The target is the Cupin 2 conserved barrel domain-containing protein from Bacteroidia, and the sequence used here may be only one domain of it.

Target sequence: MKGELNSKILVNRPDKQVVLTIIHKDTEIDSFQSDDSVTLFVVGGKLKLHTRKESIILKEGQLLKLHKKVNYSFTTWKETVFLLTIVNR

Starting binder, a nanobody numbered sequentially along the chain: QVQLQESGGGLVQAGGSLRLSCAASGRNFSDYDMGWFRQAPGKEREFVAAITGIPNLIKYVDSVKGRFTISRDNSKNTVYLEMNSLKPEDTAVYYCGANTIDYVHFTEPEGYDYWGQGTQVTVSS

Computed backbone of the complex, before any changes:
Amino acid sequence: MKGELNSKILVNRPDKQVVLTIIHKDTEIDSFQSDDSVTLFVVGGKLKLHTRKESIILKEGQLLKLHKKVNYSFTTWKETVFLLTIVNR
Amino acid sequence: QVQLQESGGGLVQAGGSLRLSCAASGRNFSDYDMGWFRQAPGKEREFVAAITGIPNLIKYVDSVKGRFTISRDNSKNTVYLEMNSLKPEDTAVYYCGANTIDYVHFTEPEGYDYWGQGTQVTVSS
Repeated sequence: MKGELNSKILVNRPDKQVVLTIIHKDTEIDSFQSDDSVTLFVVGGKLKLHTRKESIILKEGQLLKLHKKVNYSFTTWKETVFLLTIVNR
Repeated sequence: QVQLQESGGGLVQAGGSLRLSCAASGRNFSDYDMGWFRQAPGKEREFVAAITGIPNLIKYVDSVKGRFTISRDNSKNTVYLEMNSLKPEDTAVYYCGANTIDYVHFTEPEGYDYWGQGTQVTVSS
């Protein structure tokens, strides 16, 4: 098993964080869940997000608002870069 | 300058459960990527589970998926590994690692710059 993931916080404010994440090709992230409002924007590559009920593929330039408290897993086929905007209420 | 201390290891029958804890010292715990690794005698240290600082992205080695759960409590500077349905093959010293720098391998030991002393988990048949 092999994988590579890097994250960098670009904005870190009391009510808002913007995090850049890079995931290597052919990688599976098993779980992501947040109580906060999260928006995911794909900067490059292709990201599959799936829950127990559905899956969706986001390509470069596409954006999705994630449901609060829903567990998402991520899958990549090639190096994928995305931004997470996390808003704490 | 981070100190990590594992606890919760022990002897358990196959099919049993244990919860490991790793208490971290230092500031900015919420920013650290945290991982659990294990090492059986005569083998290399292998990845078990990891959780990033922010966002909290979680990854497991395939052999523990569905059985182990990693979590963190930033208010207590602690990461946990809940181990259920334990097997004799899970017997090892379990180490907690912290990554306090950017751009490292998430699942590789070289991606972690601080380590605890380890806690022994022994699963008998």

No laboratory binding data enter this account: the structures and every effect on binding are predicted, and whether any of these designs really binds is unknown.

Trial 1 combines two substitutions in the starting binder, P55R in CDR2 and F106W in CDR3. In this parent sequence, P55 lies against target residues V19, F32 and L84, while F106 rests on target L5. With P55R and F106W together, the binder is predicted to bind the target much less tightly, and the parent sequence is unchanged. The model finds no dependable placement for either new side chain, so no replacement contacts can be described. Setting arginine's positive charge against the nonpolar V19, F32 and L84 may contribute, but the trial cannot separate its effect from that of the tryptophan.

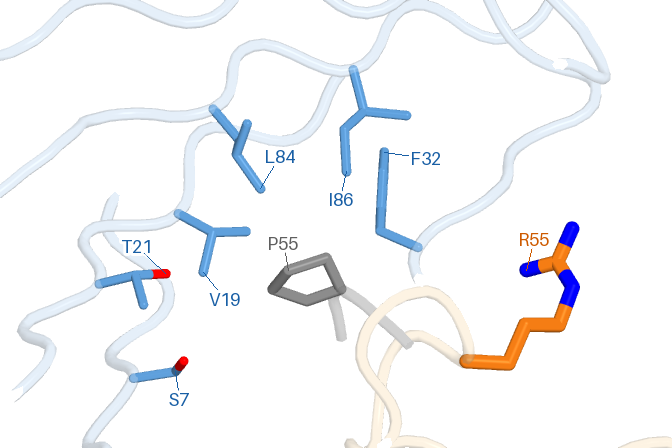
P55R, with the variant laid onto the earlier design's pose: the old side chain is gray, the new one orange, and target residues S7, V19, T21, F32, L84 and I86 are blue. Here and below, any dashes link polar atoms that lie close in one sampled model; the text counts only contacts that most of the models share.

Trial 2 makes the single substitution D102T in CDR3. In the parent sequence, D102 has only a light, grazing contact with target residues S7 and K8. The D102T variant's predicted affinity for the target decreases, by a clear but not extreme margin, and the parent sequence stays as it was. T102 grazes the same two residues, so the contacts alone show little difference. The probable reason is charge: aspartate is negative and suits a position near the positively charged K8, whereas threonine is neutral.

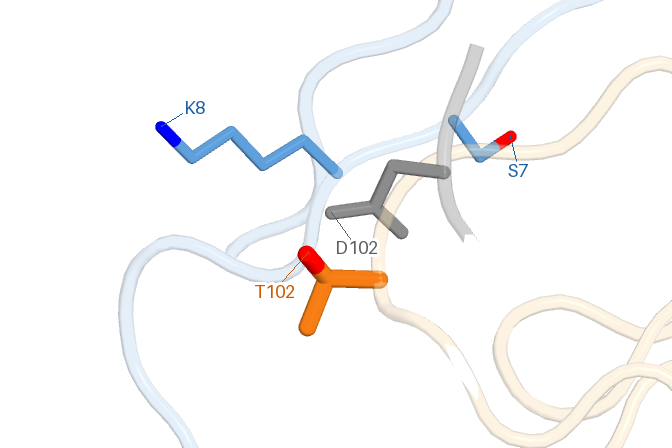
D102T in close-up, with target residues S7 and K8.

Trial 3 pairs D31T in CDR1 with P55S in CDR2. In the parent sequence, D31 barely reaches target I9, and P55 covers V19, F32 and L84. The predicted affinity flag for the D31T and P55S pair is up, a clear gain, and both substitutions are carried into the parent sequence. T31 now sits firmly against I9. S55 keeps only V19 of its predecessor's contacts, but the neighbouring binder residue L57 adds contacts with T21 and L84. Replacing a charged residue with an uncharged one beside the nonpolar I9 plausibly helps, although the trial does not show how much each substitution contributes.

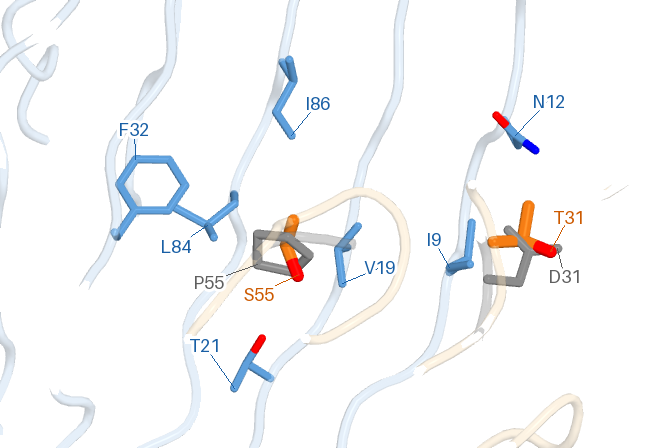
P55S and D31T in close-up, with target residues I9, N12, V19, T21, F32, L84 and I86.

Trial 4 substitutes Y103S in CDR3. In the updated parent sequence, the Y103 side chain lies along target K8. With Y103S, the binder is predicted to bind the target more tightly, again by a clear margin, and S103 joins the parent sequence. The new residue shifts its attention to target S7, against which it sits closely. It forms a hydrogen bond between the two backbones and a further hydrogen bond to S7. A small, polar side chain probably suits the polar S7 better than a large aromatic one does.

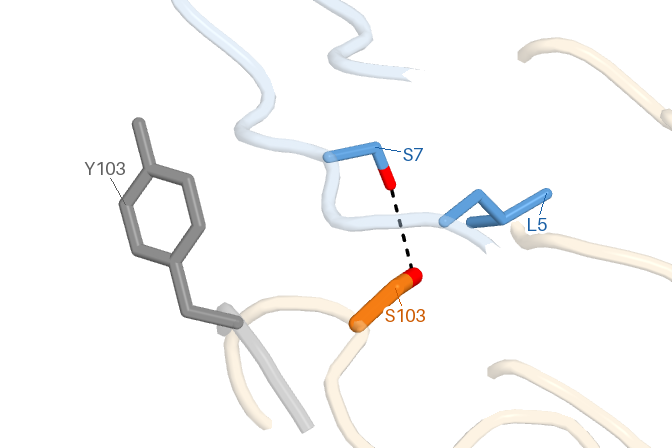
Y103S in close-up, with the old binder laid onto the new pose and target residues L5 and S7 shown.

Trial 5 brings together N56I and I58N, both in CDR2. In the parent sequence, N56 only skims target residues S31 and F32. I58 is more deeply involved: its backbone hydrogen-bonds with the backbones of D30 and S31, and it also packs against S31. The predicted affinity of the N56I and I58N variant for the target decreases greatly, and neither substitution is kept. Neither new residue has a placement the model can support with confidence. The swap puts a nonpolar side chain at 56 and a polar one at 58, reversing the parent's arrangement, but the result cannot be assigned to either position.

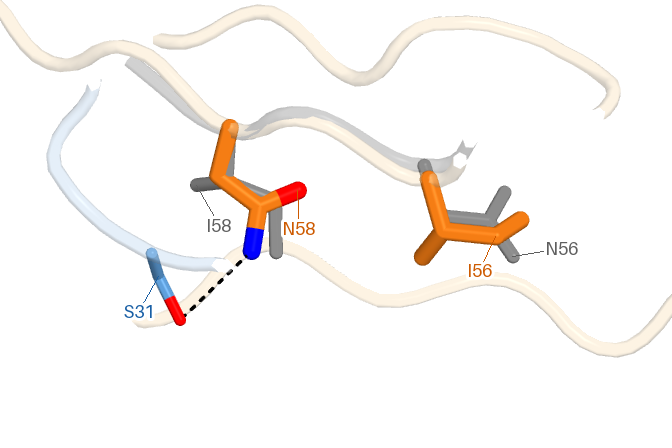
I58N and N56I in close-up, with target residue S31.

Trial 6 returns to CDR3 with S103N. The S103 of the parent sequence holds S7 through the backbone pairing and the additional hydrogen bond described in trial 4. The predicted affinity flag for S103N is flat: the variant performs about as well as the parent sequence, which is left unchanged. N103 keeps the backbone hydrogen bond with S7, gives up the additional one, and lies against K8 instead. Asparagine is also polar and uncharged, which may be why the exchange is tolerated.

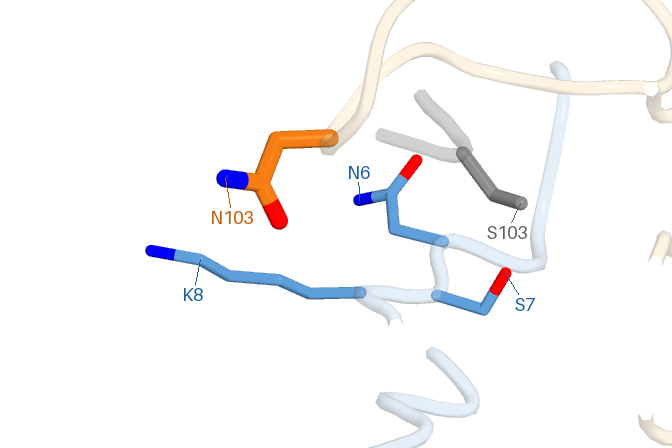
S103N in close-up, with the old binder laid onto the new pose and target residues N6, S7 and K8 shown.

Trial 7 tests I58P in CDR2. As before, I58 in the parent sequence pairs through its backbone with D30 and S31 and packs on S31. With I58P, the binder is predicted to bind the target much less tightly, and I58 is retained. The model gives no trustworthy position for P58. Proline lacks the backbone N–H that other residues have, so it is likely to be a poor choice where the backbone takes part in hydrogen bonding with the target.

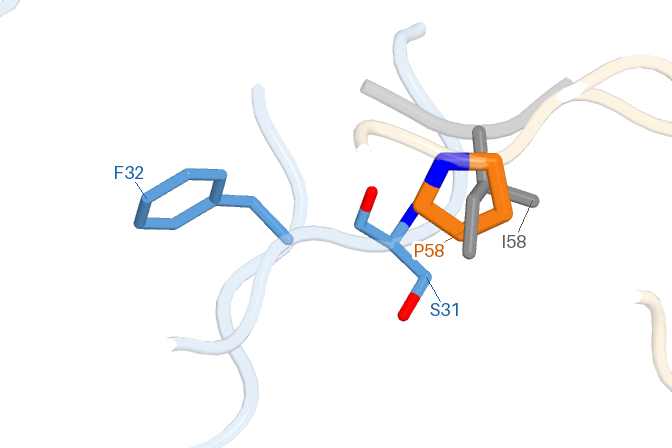
I58P in close-up, with the variant laid onto the earlier design's pose and target residues S31 and F32 shown.

Trial 8 substitutes S55L in CDR2. In the parent sequence, S55 makes a modest contact with target V19. The S55L variant's predicted affinity for the target decreases by a large margin, so S55 remains. Yet L55 touches more of the nonpolar surface, reaching V19, L84 and I86, and the binder's T107 gains a hydrogen bond to E4. Against this, D102 no longer packs on K8. Leucine's greater bulk may disturb the fit, but the contacts do not fully explain so large a loss.

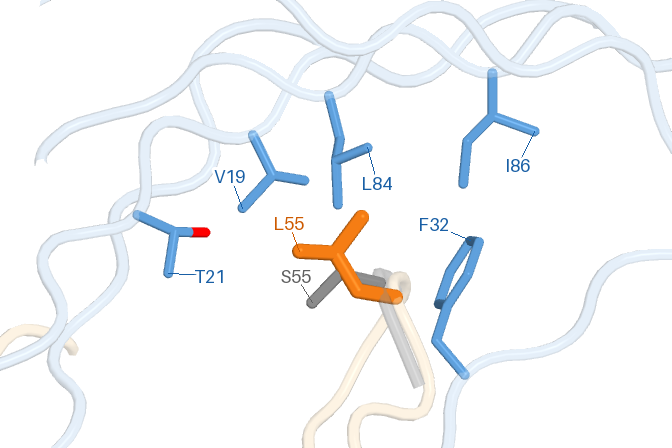
S55L in close-up, with target residues V19, T21, F32, L84 and I86.

Trial 9 makes the conservative substitution I54V in CDR2. I54 in the parent sequence packs against target residues I9, Q17 and V19. The predicted affinity flag for I54V is flat, with the variant about equal to the parent sequence, which keeps I54. V54 touches the same three target residues. Valine is slightly smaller than isoleucine but equally nonpolar, which probably accounts for the similar result.

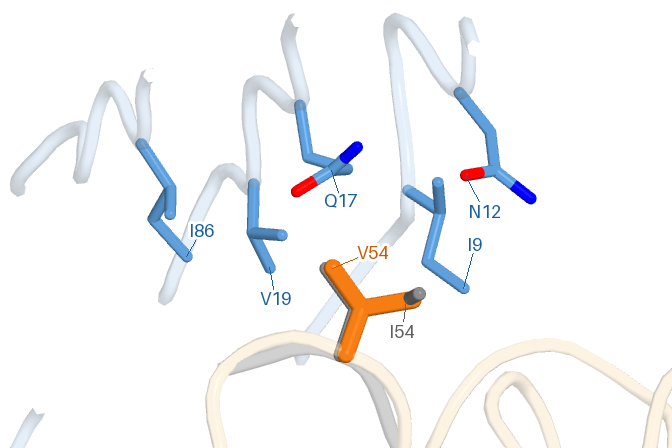
I54V in close-up, with target residues I9, N12, Q17, V19 and I86.

Trial 10 combines S55L with N56S, both in CDR2. In the parent sequence, S55 rests on V19, while N56 only brushes S31 and F32. With S55L and N56S together, the binder is predicted to bind the target much less tightly, and the parent sequence does not change. L55 contacts V19 and L84, S56 just grazes S31, and the whole binder shifts on the target. T31 loses I9, I54 exchanges Q17 for S7, and K59 loses a salt bridge with E4, while V104 gains contacts with L5 and N6. The bulk of leucine could again be involved, but the pair leaves the separate effect of N56S unknown.

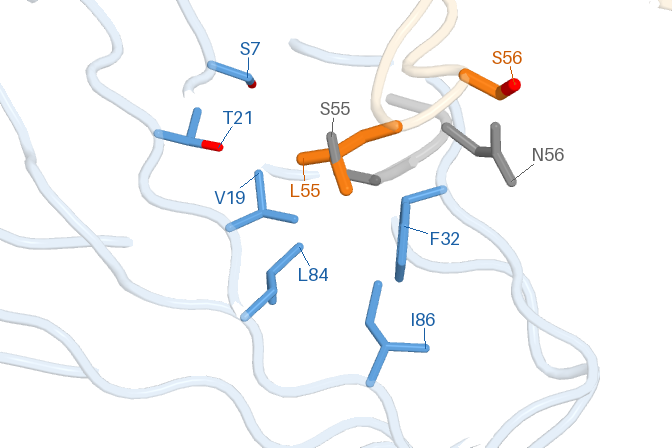
S55L and N56S in close-up, with target residues S7, V19, T21, F32, L84 and I86.

Trial 11 substitutes I101G in CDR3. In the parent sequence, I101 has no steady contact with the target. The I101G variant's predicted affinity for the target increases clearly, and G101 enters the parent sequence. The new glycine has no steady target contact either, and elsewhere K59 loses its salt bridge with E4. The listed contacts therefore do not explain the gain. Removing a nonpolar side chain that has no partner on the target may carry little cost, but that alone would not account for an improvement.

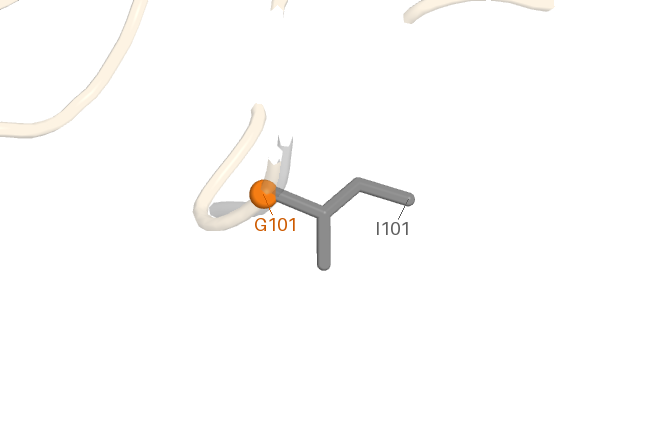
I101G in close-up, where no target residue is close enough to be drawn.

Trial 12 revisits CDR2 with I54T. I54 in the parent sequence still packs on I9, Q17 and V19. The predicted affinity flag for I54T is down, and strongly so, leaving I54 in place. T54 has no placement the model can stand behind. Threonine is close in size to valine, which is tolerated here in trial 9, but it carries a polar hydroxyl. The likely difficulty is therefore polarity beside the nonpolar I9 and V19.

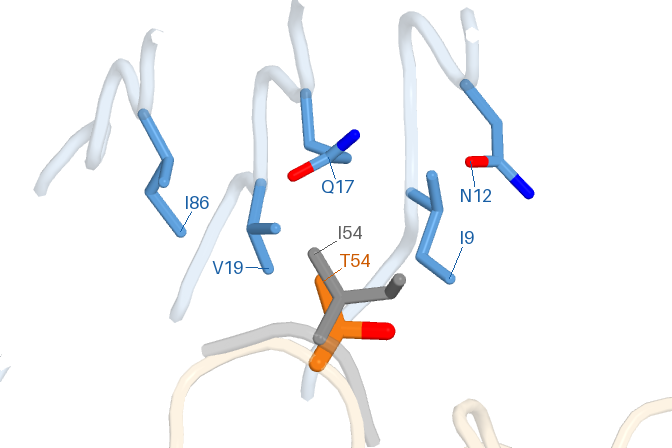
I54T in close-up, with target residues I9, N12, Q17, V19 and I86.

Trial 13 substitutes H105Y in CDR3. In the parent sequence, H105 makes slight contact with target residues G3, L5 and N6. With H105Y, the binder is predicted to bind the target much less tightly, and H105 is retained. Y105 packs on K2 and G3, but nearby interactions disappear: D102 loses both its packing and its salt bridge with K8, and S103 loses its backbone hydrogen bond with S7. The larger aromatic side chain probably gains its own contacts at the expense of this neighbouring network.

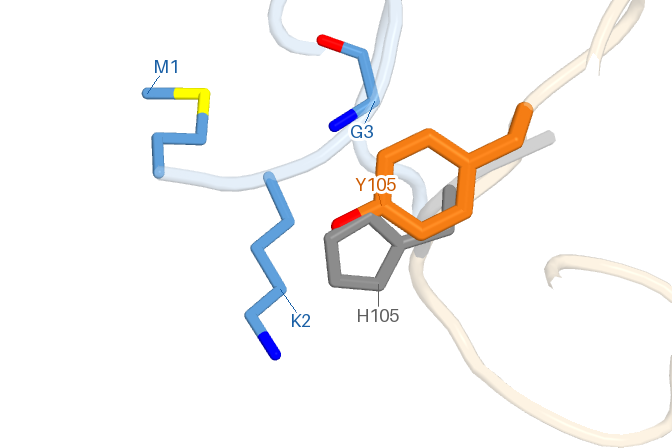
H105Y in close-up, with target residues M1, K2 and G3.

Trial 14 tests I58N alone, a substitution previously seen only alongside N56I. I58 in the parent sequence makes its usual backbone hydrogen bonds with D30 and S31 and packs on S31. The I58N variant's predicted affinity for the target decreases greatly, and I58 stays. N58 nevertheless preserves all of those contacts, and H105 gains packing on K2. The contacts thus give no direct cause. One possibility is that a polar side chain is simply less suited to this position than a nonpolar one.

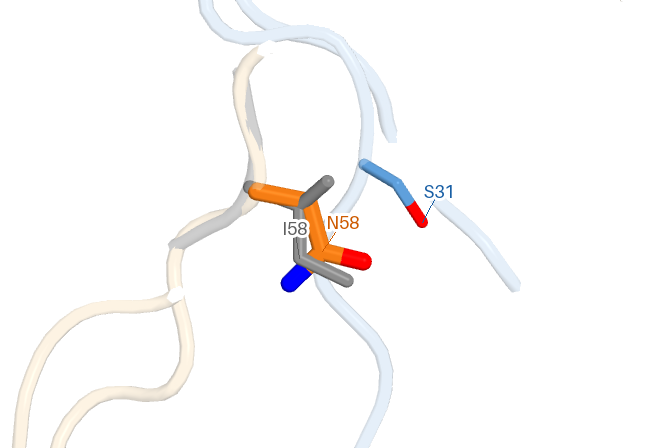
I58N in close-up, with target residue S31.

Trial 15 joins S55F in CDR2 with S103N in CDR3. In the parent sequence, S55 rests on V19, and S103 is hydrogen-bonded to S7. The predicted affinity flag for the S55F and S103N pair is strongly down, and neither substitution is adopted. F55 spreads across Q17, V19, F32, V38, L84, T85 and I86, while N103 only grazes N6, S7 and K8. L57 loses T21, and D102 loses its packing on K8. The bulk of phenylalanine may displace these neighbours, but the trial does not isolate it from the loss of S103's hydrogen bonds.

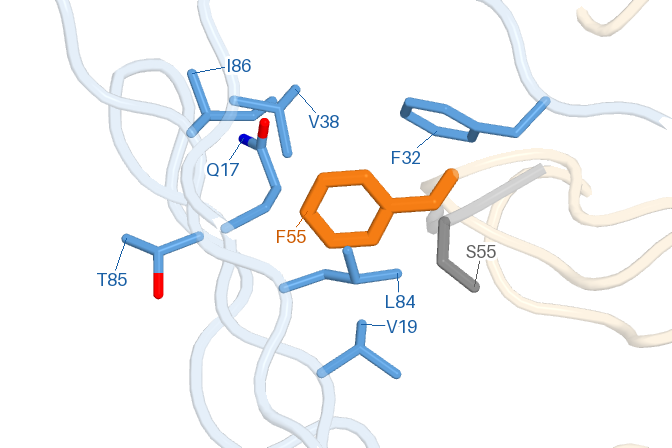
S55F in close-up, with target residues Q17, V19, F32, V38, L84, T85 and I86.

Trial 16 substitutes T31H in CDR1. T31 in the parent sequence packs on target I9. With T31H, the binder is predicted to bind the target much less tightly, and T31 is kept. H31 still packs on I9 and even adds a hydrogen bond to N12. However, L57 loses T21, and D102 loses both its packing and its salt bridge with K8. The larger histidine may gain its new bond at the cost of these other contacts.

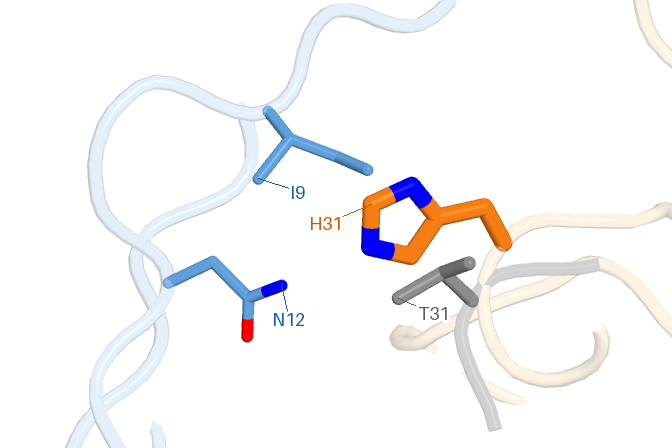
T31H in close-up, with target residues I9 and N12.

The best design overall is the parent sequence from trial 11, which carries D31T, P55S, I101G and Y103S. It is predicted to bind far better than the starting binder.

Final binder sequence: QVQLQESGGGLVQAGGSLRLSCAASGRNFSTYDMGWFRQAPGKEREFVAAITGISNLIKYVDSVKGRFTISRDNSKNTVYLEMNSLKPEDTAVYYCGANTGDSVHFTEPEGYDYWGQGTQVTVSS

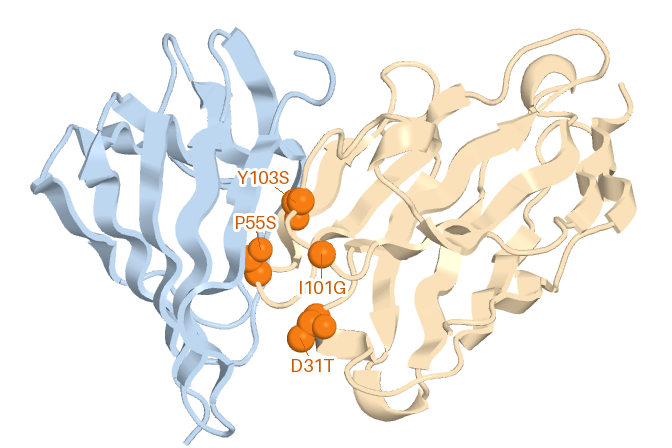
The whole final complex, with the target in pale blue, the binder in pale orange, and the side chains that differ from the start shown as orange spheres.

Taken together, the predictions favor a binder whose CDR2 places nonpolar side chains on the target's nonpolar strand surface. Position 54 calls for isoleucine or valine against I9, Q17 and V19, and threonine is disfavored. L57 spans T21, I29, F32, F74 and L84, though it is never varied. Position 58 favors isoleucine, with its backbone bonded to D30 and S31; both proline and asparagine are strongly disfavored there.

Extra nonpolar contact is not always an advantage. At position 55 the predictions favor a small serine on V19. Leucine fares much worse alone, and arginine and phenylalanine do so in combinations that leave their own shares uncertain. At position 31, threonine against I9 is preferred to histidine, while its advantage over aspartate is seen only together with P55S.

Charge and polarity matter at the edges. K65 forms salt bridges with E28 and D30, K59 hydrogen-bonds to the backbone of E28, and the backbone of Y60 hydrogen-bonds to D30; these positions are not tested. In CDR3, an acidic residue at 102 suits K8, and a small polar residue at 103 suits S7, with serine ahead of tyrosine and asparagine about equal to serine. The predictions also advise against a bulky tyrosine at 105, and they favor glycine over isoleucine at 101 for reasons the contacts do not reveal. F106 rests on L5, but its replacement by tryptophan is tried only alongside P55R, so its own importance remains open.